An acidic helix, a patch of aromatic and aliphatic side chains, and loops rich in glycine and proline pose a mixed chemical problem: a binder must cover nonpolar surface while compensating the polar groups it takes out of water. All of these occur at one site on an acetyltransferase from Actinomycetes, the target of the nanobody followed here. Both the structures and the binding outcomes were computational predictions, and none was measured.

Target sequence: MIVRLAGDEDFPGFLGLAAQVEHWFGPMVEEVGFHDAVREHIRRSRALVAVSSGPELLGGLLFGAEASTHHVHWLVISEQARGKGVGRALMSDATRRWVRGPGSIEVVTFGADHPGAVASGARVFYERLGFAPAEPADPGPEGGPRQIYRRTVT

Starting nanobody: EVQVVESGGGLVQPGGSLRLSCAASGFTNGSGSVFMGWYRQAPGNQHERVAIIFTGGRTDYPDSVKGRFTISRDNAKNTGYLQMNSLKSEDTAVYYCAAFIPSNGFRLYWGQGTQVTVSS

The predicted pose of the binder on its target:
């Protein structure tokens, strides 16, 4: 498995990943706004992909930054690649590339009462990476509760 | 609660101008905007993108409006603007402002739209 910056040729792979998770997160594949967001992250070298020998992506990550606060805008692991350290590899690579000095990293994930909170393992995944539950976020387009998770970087 | 509110629509003659405004409010912590965009929908059609401005100031337009429409943004106020010049009857549509809000699972927030009618 290799983690690298995404190029324009990886755009269809991001749509493939999004298709697998629309039942949790709501529409993305047909959304022009999602297309624009992915392309902009690729253009700014703020998108990572995890790949192997096959044509399909193992995972994808979109990253954003302001001053000292960094955001994981999007992190999706292919169903076939879950439980194999792909998410950890993507997050470690993003941290190494883009997190400089003291600050924080934030991500919005499922709230405790969301059906996906247990089924996806996302909350436990971020906790094992040193993130802690923080403020509630607005519900997702699917109507479910969302929550900010934050990790301090020293 | 995130809200996106458009204003500035109306009735205008061909060749006229309008300036639309988009106010975004109610963002929670960790919710920064990556871009703001303007989209339009005529009856029976899907949404068509007419302008995007990214946080760094880069803009993009389809050929149908390039040179006639100009998007701008006040990042301090989370407010976007669309200056529409040399309006044509085919520009008649409901215009929606959209903002990208970072979240796990991507979120695009839309307003309720503002009607623009170009007619003699």
């Amino acid at each position: 498995m290799i983690v690298r910056l995404a190029g324009d040729e990886d755009f269809p792979g991001f749509l493939g990943l999004a298709a697998q998770v629309e039942h949790w997160f709501g529409p993305m594949v047909e959304e022009v706004g999602f297309h624009d967001a992915v392309r902009e992250h690729i253009r700014r070298s703020r998108a990572l992909v995890a790949v192997s020998s096959g044509p399909e992506l193992l995972g994808g990550l979109l990253f954003g930054a302001e001053a000292s606060t960094h955001h994981v805008h999007w992190l999706v692991i292919s169903e076939q690649a879950r439980g194999k350290g792909v998410g950890r590899a993507l997050m470690s690579d993003a941290t190494r590339r883009w997190v400089r000095g003291p600050g924080s990293i934030e991500v919005v994930t499922f709230g405790a009462d969301h059906p996906g909170a247990v089924a996806s393992g996302a909350r436990v995944f971020y906790e094992r990476l040193g993130f802690a539950p923080a403020e509630p976020a607005d519900p997702g387009p699917e109507g479910g509760p969302r929550q900010i998770y934050r990790r301090t970087v020293t | 609660e995130v809200q996106v509110v458009e204003s500035g629509g109306g009735l205008v003659q061909p060749g006229g101008s309008l300036r639309l405004s988009c106010a975004a409010s109610g963002f929670t912590n960790g919710s920064g905007s990556v871009f703001m965009g303007w989209y339009r929908q005529a009856p029976g059609n899907q949404h068509e993108r007419v302008a995007i401005i990214f946080t760094g100031g880069r803009t993009d337009y389809p050929d149908s409006v390039k040179g006639r429409f100009t998007i701008s943004r006040d990042n301090a106020k989370n407010t976007g603007y669309l200056q529409m010049n040399s309006l044509k009857s085919e520009d008649t549509a409901v215009y929606y402002c959209a903002a990208f809000i970072p979240s796990n699972g991507f979120r695009l927030y839309w307003g309720q739209g503002t009607q623009v009618t170009v007619s003699s």

Each variant was made from the best design so far, called the parent, and compared with it. Swaps always refer to the binder, which is numbered sequentially and not by an antibody scheme.

## Variant 1: Phe35Ile/Asn104Ser/Arg107Ile

Phe35Ile changed CDR1, while Asn104Ser/Arg107Ile changed CDR3. The starting nanobody could not be placed reliably on the target, so the old residues had no assignable partners. The combination ranked worse and was dropped. Its placement was also uncertain, leaving no structural explanation and no way to blame any one swap.

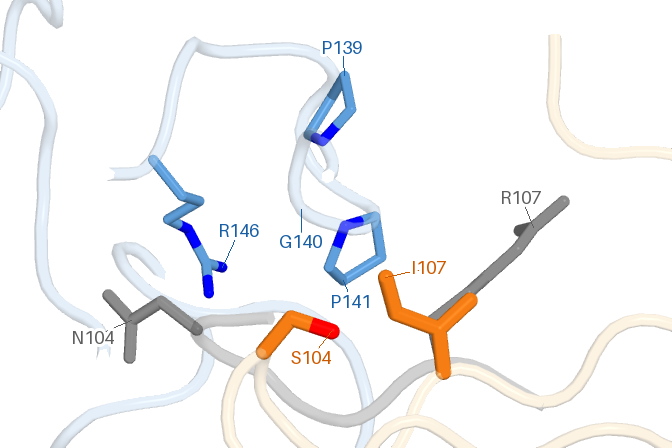
Asn104Ser/Arg107Ile near target Pro139, Gly140, Pro141 and Arg146, with the old binder laid onto the new pose; old side chains are gray, new ones orange and target residues blue. Here and below, any dashes link polar atoms that lie close in one sampled model; the text counts only contacts that most of the models share.

## Variant 2: Phe54Arg

Phe54Arg put a positive charge in place of a CDR2 aromatic ring whose contacts were unknown. By the model, this variant was less likely to bind, and the start remained the parent. With neither design docked convincingly, contacts could not account for the loss.

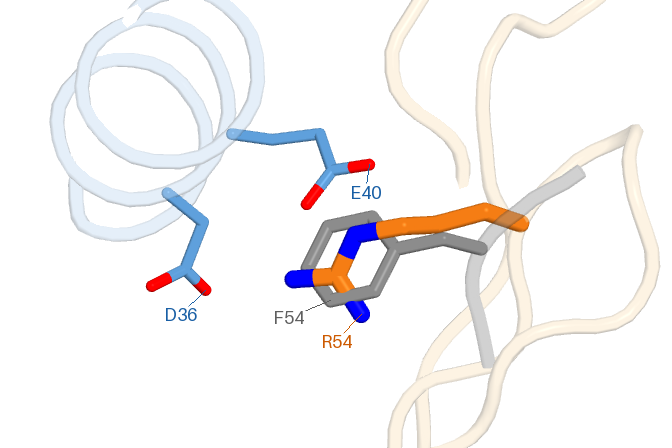
Phe54Arg with target Asp36 and Glu40.

## Variant 3: Asn104Gly

Asn104Gly removed an amide side chain from CDR3, again one with no known partner. The variant ranked better and became the parent. The backbone of Gly104 formed a hydrogen bond to target Arg146. Glycine takes little room and permits unusual backbone angles, which may have let the loop approach the arginine.

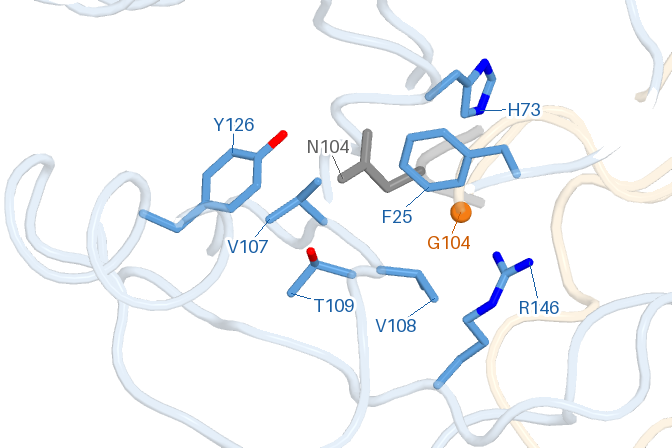
Asn104Gly among target Phe25, His73, Val108 and Arg146.

## Variant 4: Asn29Met/Gly32Ser/Thr55Phe

Asn29Met/Gly32Ser in CDR1 came together with Thr55Phe in CDR2. In the parent, the backbone of Asn29 hydrogen-bonded to target Asp138, Gly32 only grazed target Glu66, and Thr55 had no consistent partner. The set was predicted to be advantageous, and all three swaps were carried forward.

Phe55 lay against target His41 and His73, and Ser32 against target Glu66. Met29 made no lasting contact, although binder Phe27 now met target Asp138. An aromatic ring beside histidine rings is a plausible source of the gain, but no variant isolated it.

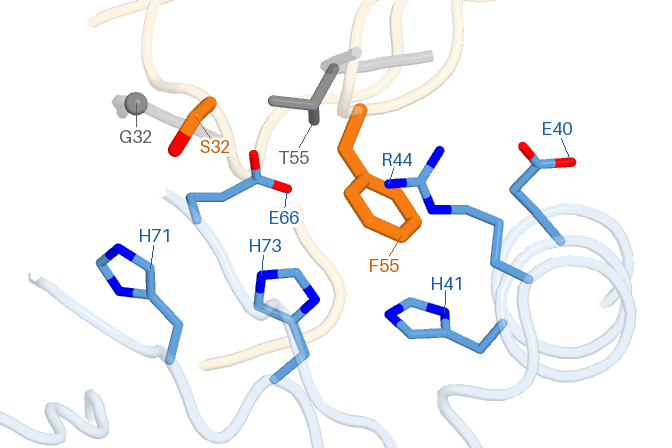
Thr55Phe/Gly32Ser with target His41, Glu66, His71 and His73.

## Variant 5: Gly105Leu

Gly105Leu added a branched side chain where CDR3 had just brushed target Phe25. The swap was expected to hurt, so glycine stayed. Leu105 reached target Phe25, Val108, Thr109 and Arg146, but binder Phe27 and Thr28 lost hold of target Asp138, and binder Ser103 lost its backbone hydrogen bond with target His73. Making room for leucine probably shifted the loops at a cost that the added packing did not repay.

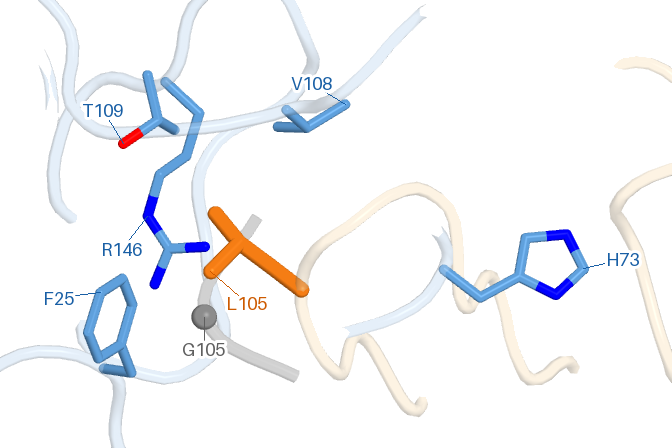
Gly105Leu beside target Phe25, Val108, Thr109 and Arg146.

## Variant 6: Phe106Thr

Phe106Thr replaced a CDR3 ring that rested on target Met28, Gly33 and Phe34. It ranked far worse and was discarded. Thr106 touched target Pro141 instead, and neighboring binder Arg107 lost its hydrogen bond to the backbone of target Asp138. Although other CDR3 residues picked up contacts, a small polar side chain apparently could not cover the nonpolar patch as the ring had.

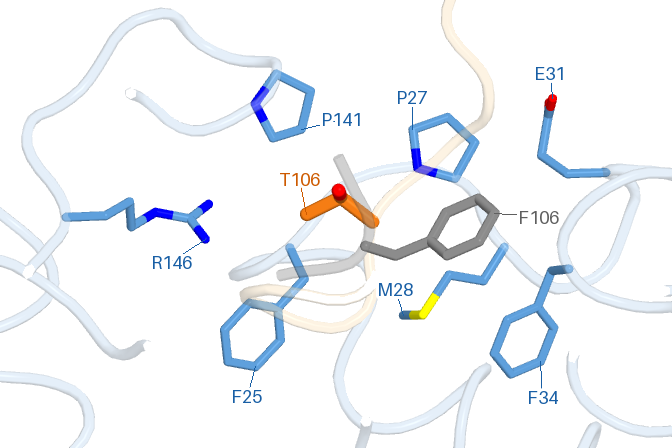
Phe106Thr with target Met28, Glu31, Phe34 and Pro141.

## Variant 7: Phe54Leu

In CDR2, Phe54 now leaned on target Glu40, and Phe54Leu exchanged its ring for an aliphatic group. The swap was predicted to be tolerated, with no clear gain, so the parent was kept. Leu54 still lay against Glu40, while binder Phe100 and Pro102 gained contacts with target Asp36 and His41, respectively. Nonpolar bulk seemed to matter more here than aromaticity.

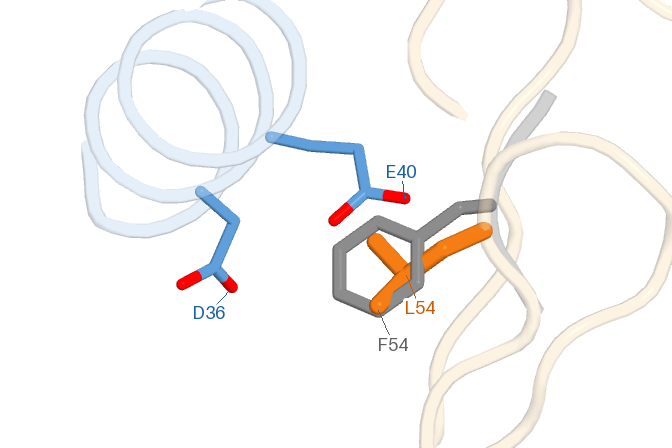
Phe54Leu next to target Asp36 and Glu40.

## Variant 8: Tyr109Met

Tyr109Met removed a CDR3 tyrosine that hydrogen-bonded to the backbone of target Pro139 and covered target Gly140 and Pro141. The ranking hardly moved, and the swap was not adopted. Met109 had no regular partner, and other contacts were reshuffled: binder Phe106, for example, left target Met28 and met target Trp74. Either the tyrosine contributed little or the rearrangement offset its loss.

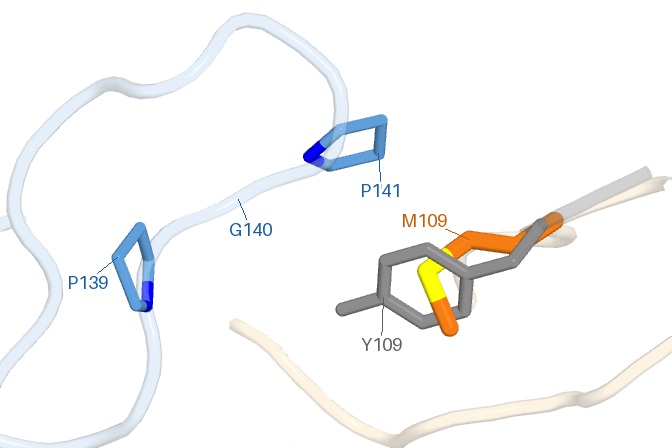
Tyr109Met by target Pro139, Gly140 and Pro141.

## Variant 9: Arg58His

Arg58His altered a CDR2 residue that formed a salt bridge with target Glu40 but also pressed against the like charge of target Arg43. By the model, the variant was about as likely to bind as the parent, which stayed. His58 kept the packing with Arg43 and hydrogen-bonded to it, and binder Arg49 met target Asp36. Relief of repulsion and the new bond may have balanced the lost salt bridge.

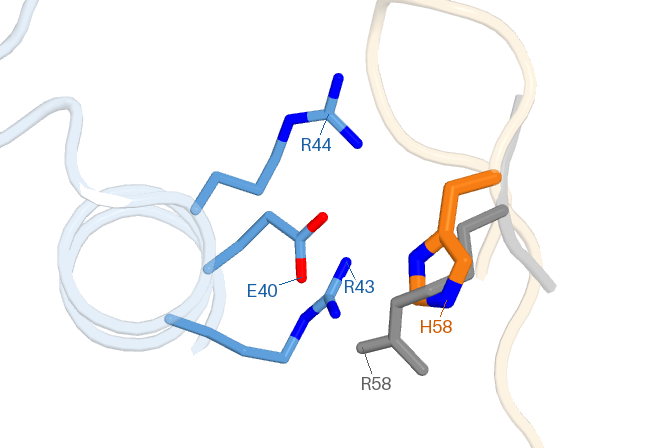
Arg58His with target Glu40, Arg43 and Arg44.

## Variant 10: Phe106Ser

Phe106Ser put a small hydroxyl side chain where the ring had covered target Met28, Gly33 and Phe34. This was predicted to be severely damaging and was rejected. Ser106 still touched Met28 and Phe34, and binder Phe100 gained contact with target Phe34 and Ala37, but binder Arg107 let go of target Asp138 and Gly140. Serine presumably buried much less surface than phenylalanine, even where it touched the same residues.

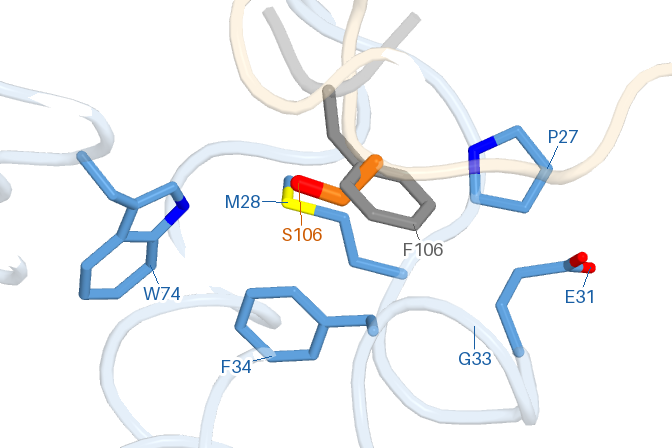
Phe106Ser among target Met28, Gly33, Phe34 and Trp74.

## Variant 11: Ile52Lys

Ile52 in CDR2 sat against target Asp36, and Ile52Lys placed an opposite charge beside that acid. The variant ranked far worse, so isoleucine was retained. Lys52 did form a salt bridge with Asp36, yet binder Tyr39 and Phe106 lost target Val32 and Met28, respectively. The ion pair probably failed to repay the cost of stripping water from both charges and disturbing the packing.

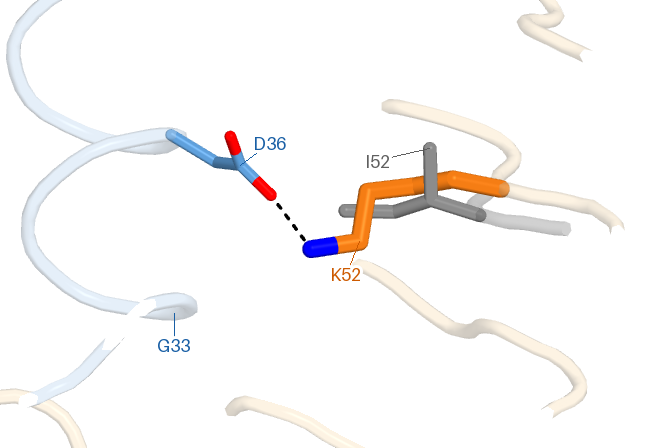
Ile52Lys beside target Gly33 and Asp36.

## Variant 12: Phe54Arg in the current parent

Phe54Arg was tried again, this time in a parent whose Phe54 was seen to rest on target Glu40. It was expected to hurt badly and was not kept. The nanobody no longer had a reliable placement, so no new contacts could be read. Given that leucine was tolerated, the position likely favored a nonpolar group despite the acids nearby.

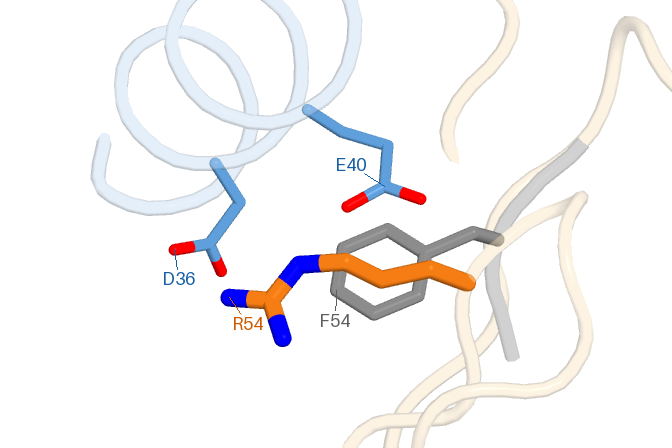
Phe54Arg in this parent, with target Asp36 and Glu40.

## Variant 13: Phe106Leu

Phe106Leu kept a hydrophobic side chain at the position facing target Met28, Gly33 and Phe34. The model made this variant less likely to bind, and the parent stood. Of those partners Leu106 held only Phe34, and binder Ser33 and Ser103 lost hydrogen bonds with target His73. The penalty was smaller than with threonine or serine, suggesting that both hydrophobicity and the breadth of the ring counted.

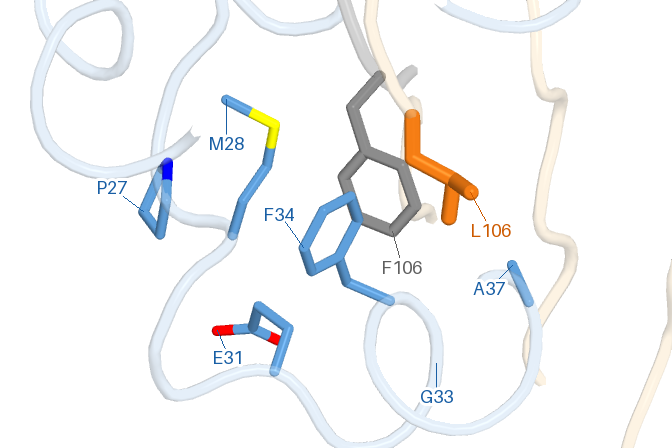
Phe106Leu with target Met28, Gly33, Phe34 and Ala37.

## Variant 14: Arg107Thr

Arg107Thr shortened a CDR3 residue that hydrogen-bonded to the backbone of target Asp138 and lay along target Gly140 and Pro141, close to the positive target Arg146. It ranked worse and was set aside. Thr107 kept only Pro141, and binder Phe27 also lost target Asp138. Arginine's reach along this loop seemed to outweigh any repulsion from Arg146.

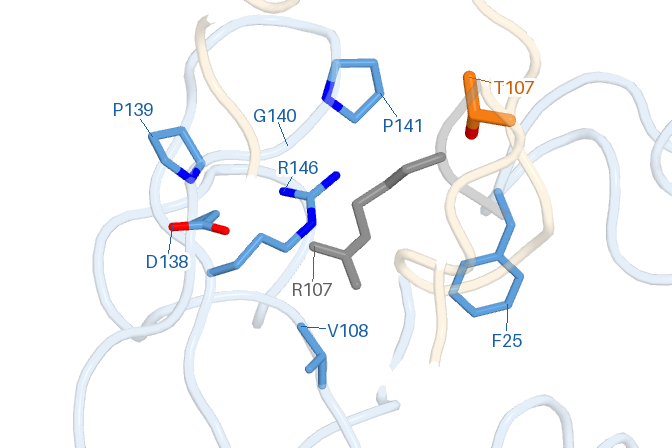
Arg107Thr near target Asp138, Gly140, Pro141 and Arg146.

## Variant 15: Pro102Leu

Pro102Leu replaced a CDR3 proline that touched target His73. The variant was far more likely to bind, by the model, and became the parent. Leu102 kept His73 and extended to target Phe34. In CDR1, the backbone of Ser32 took over from Ser33 in hydrogen-bonding to His73, while Phe27 and Thr28 released target Asp138.

Leucine probably filled nonpolar space that proline could not reach, and a freer backbone may have helped. The Asp138 contacts lost here were also lost in variant 5, so their loss alone was a poor guide to the outcome.

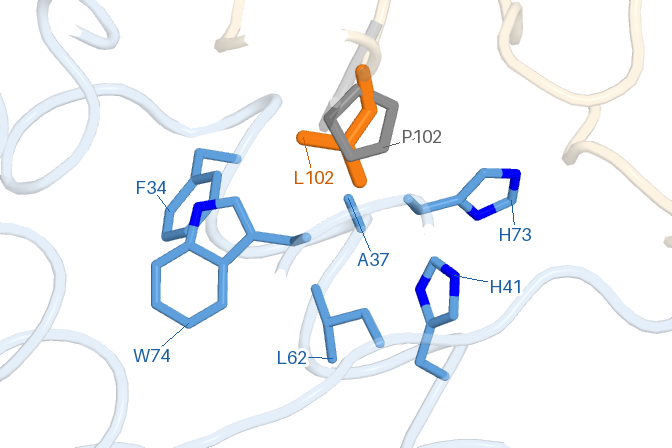
Pro102Leu among target Phe34, Leu62, His73 and Trp74.

## Variant 16: Leu102Thr

Leu102Thr put a shorter, polar side chain where leucine spanned target Phe34 and His73. The predicted damage was large, and leucine stayed. Thr102 touched only His73, as proline had, and binder Phe106 lost target Glu31. This supported the idea that nonpolar reach toward Phe34 mattered more than simply removing proline.

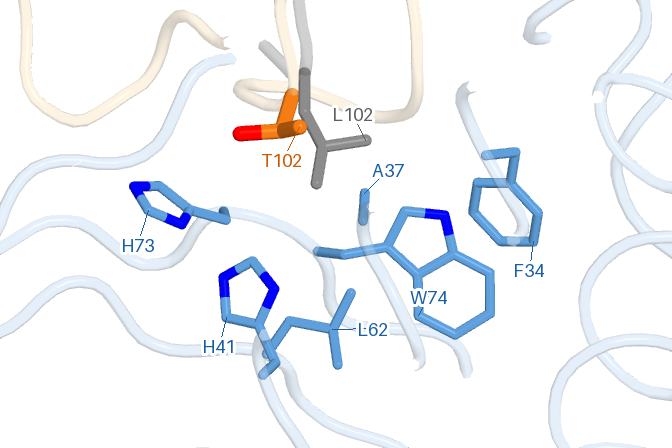
Leu102Thr with target Phe34, Leu62, His73 and Trp74.

## Variant 17: Phe54Tyr/Arg58Tyr/Phe100Gln

Phe54Tyr/Arg58Tyr in CDR2 and Phe100Gln in CDR3 all faced helical parts of the target. Phe54 had lain on target Asp36 and Glu40, Arg58 had paired with Glu40 beside target Arg43, and Phe100 had covered target Gly33. Together the swaps ranked far worse, and none was kept.

Tyr54 preserved its position's contacts, Tyr58 kept Arg43 without the salt bridge, and Gln100 scarcely reached Gly33. Binder Phe106 also lost target Met28. Since histidine at 58 had been tolerated in an earlier parent, the lost ring at 100 was a reasonable suspect, but the effects could not be separated.

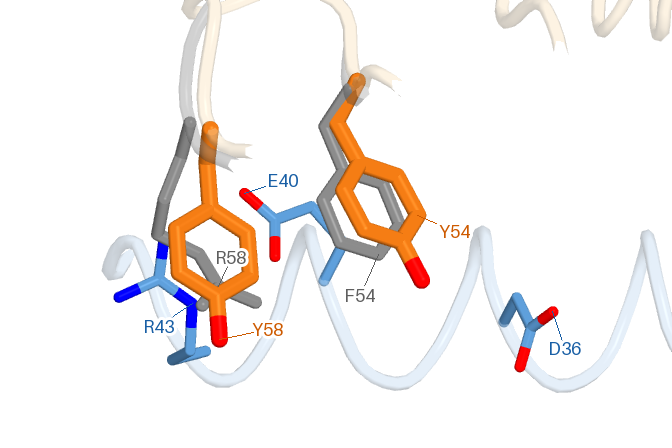
Arg58Tyr/Phe54Tyr beside target Asp36, Glu40 and Arg43.

## Variant 18: Leu108Ser

Leu108Ser exchanged a CDR3 leucine lying against target Glu31 for a small polar residue. The swap was expected to help and was carried forward. Ser108 hydrogen-bonded to Glu31, and binder Leu102 now also reached target Trp74. A hydroxyl likely suited the carboxylate better than a hydrocarbon did, and its smaller size may have let the loop settle.

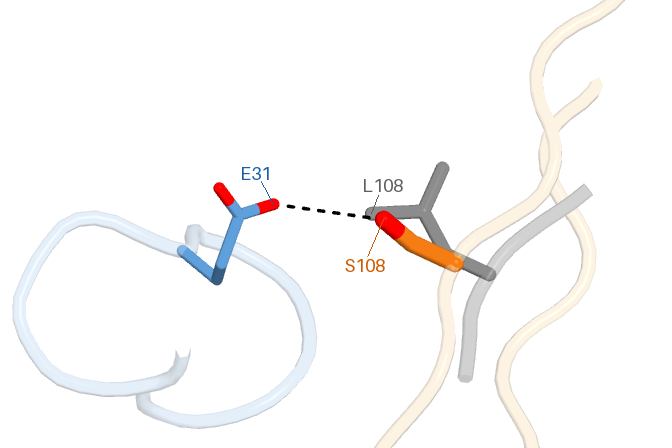
Leu108Ser with target Glu31.

## What the predictions favor

Variant 18 was the best design overall, ranking far better than the start and with a confidently modelled interface. It carried Asn29Met/Gly32Ser/Thr55Phe/Pro102Leu/Asn104Gly/Leu108Ser.

Final nanobody: EVQVVESGGGLVQPGGSLRLSCAASGFTMGSSSVFMGWYRQAPGNQHERVAIIFFGGRTDYPDSVKGRFTISRDNAKNTGYLQMNSLKSEDTAVYYCAAFILSGGFRSYWGQGTQVTVSS

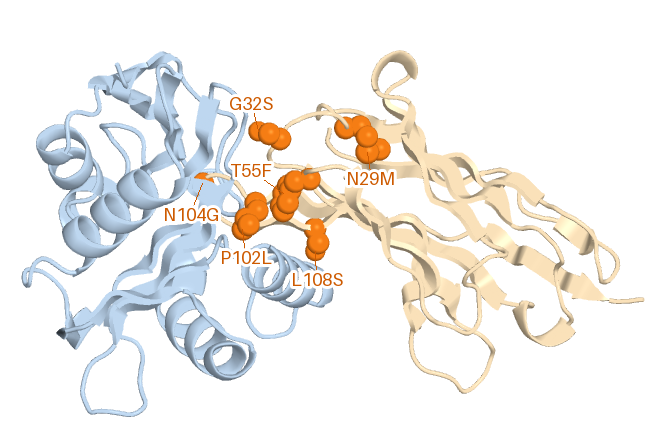
The whole final complex, with the target pale blue, the binder pale orange and side chains that differ from the start as orange spheres.

The predictions favor a hydrophobic CDR3 core around target Phe34, with leucine at binder position 102 and a broad aromatic ring at 106. Around that core, they favor glycine at 104 and 105, a long arginine at 107 along target Pro139 to Pro141, and a small hydrogen-bond donor at 108 facing target Glu31. Binder Ser32 and Phe55 meet the target's histidines, although their separate value was not tested.

Against target Asp36 and Glu40, the predictions favor nonpolar side chains at binder positions 52 and 54, with salt bridges supplied by binder Arg49 and Arg58. Positions 58 and 109 showed some latitude. The changes to avoid, by the model, are positive charge at 52 or 54, bulk at 105, a shortened side chain at 107, and small polar residues at 102 or 106.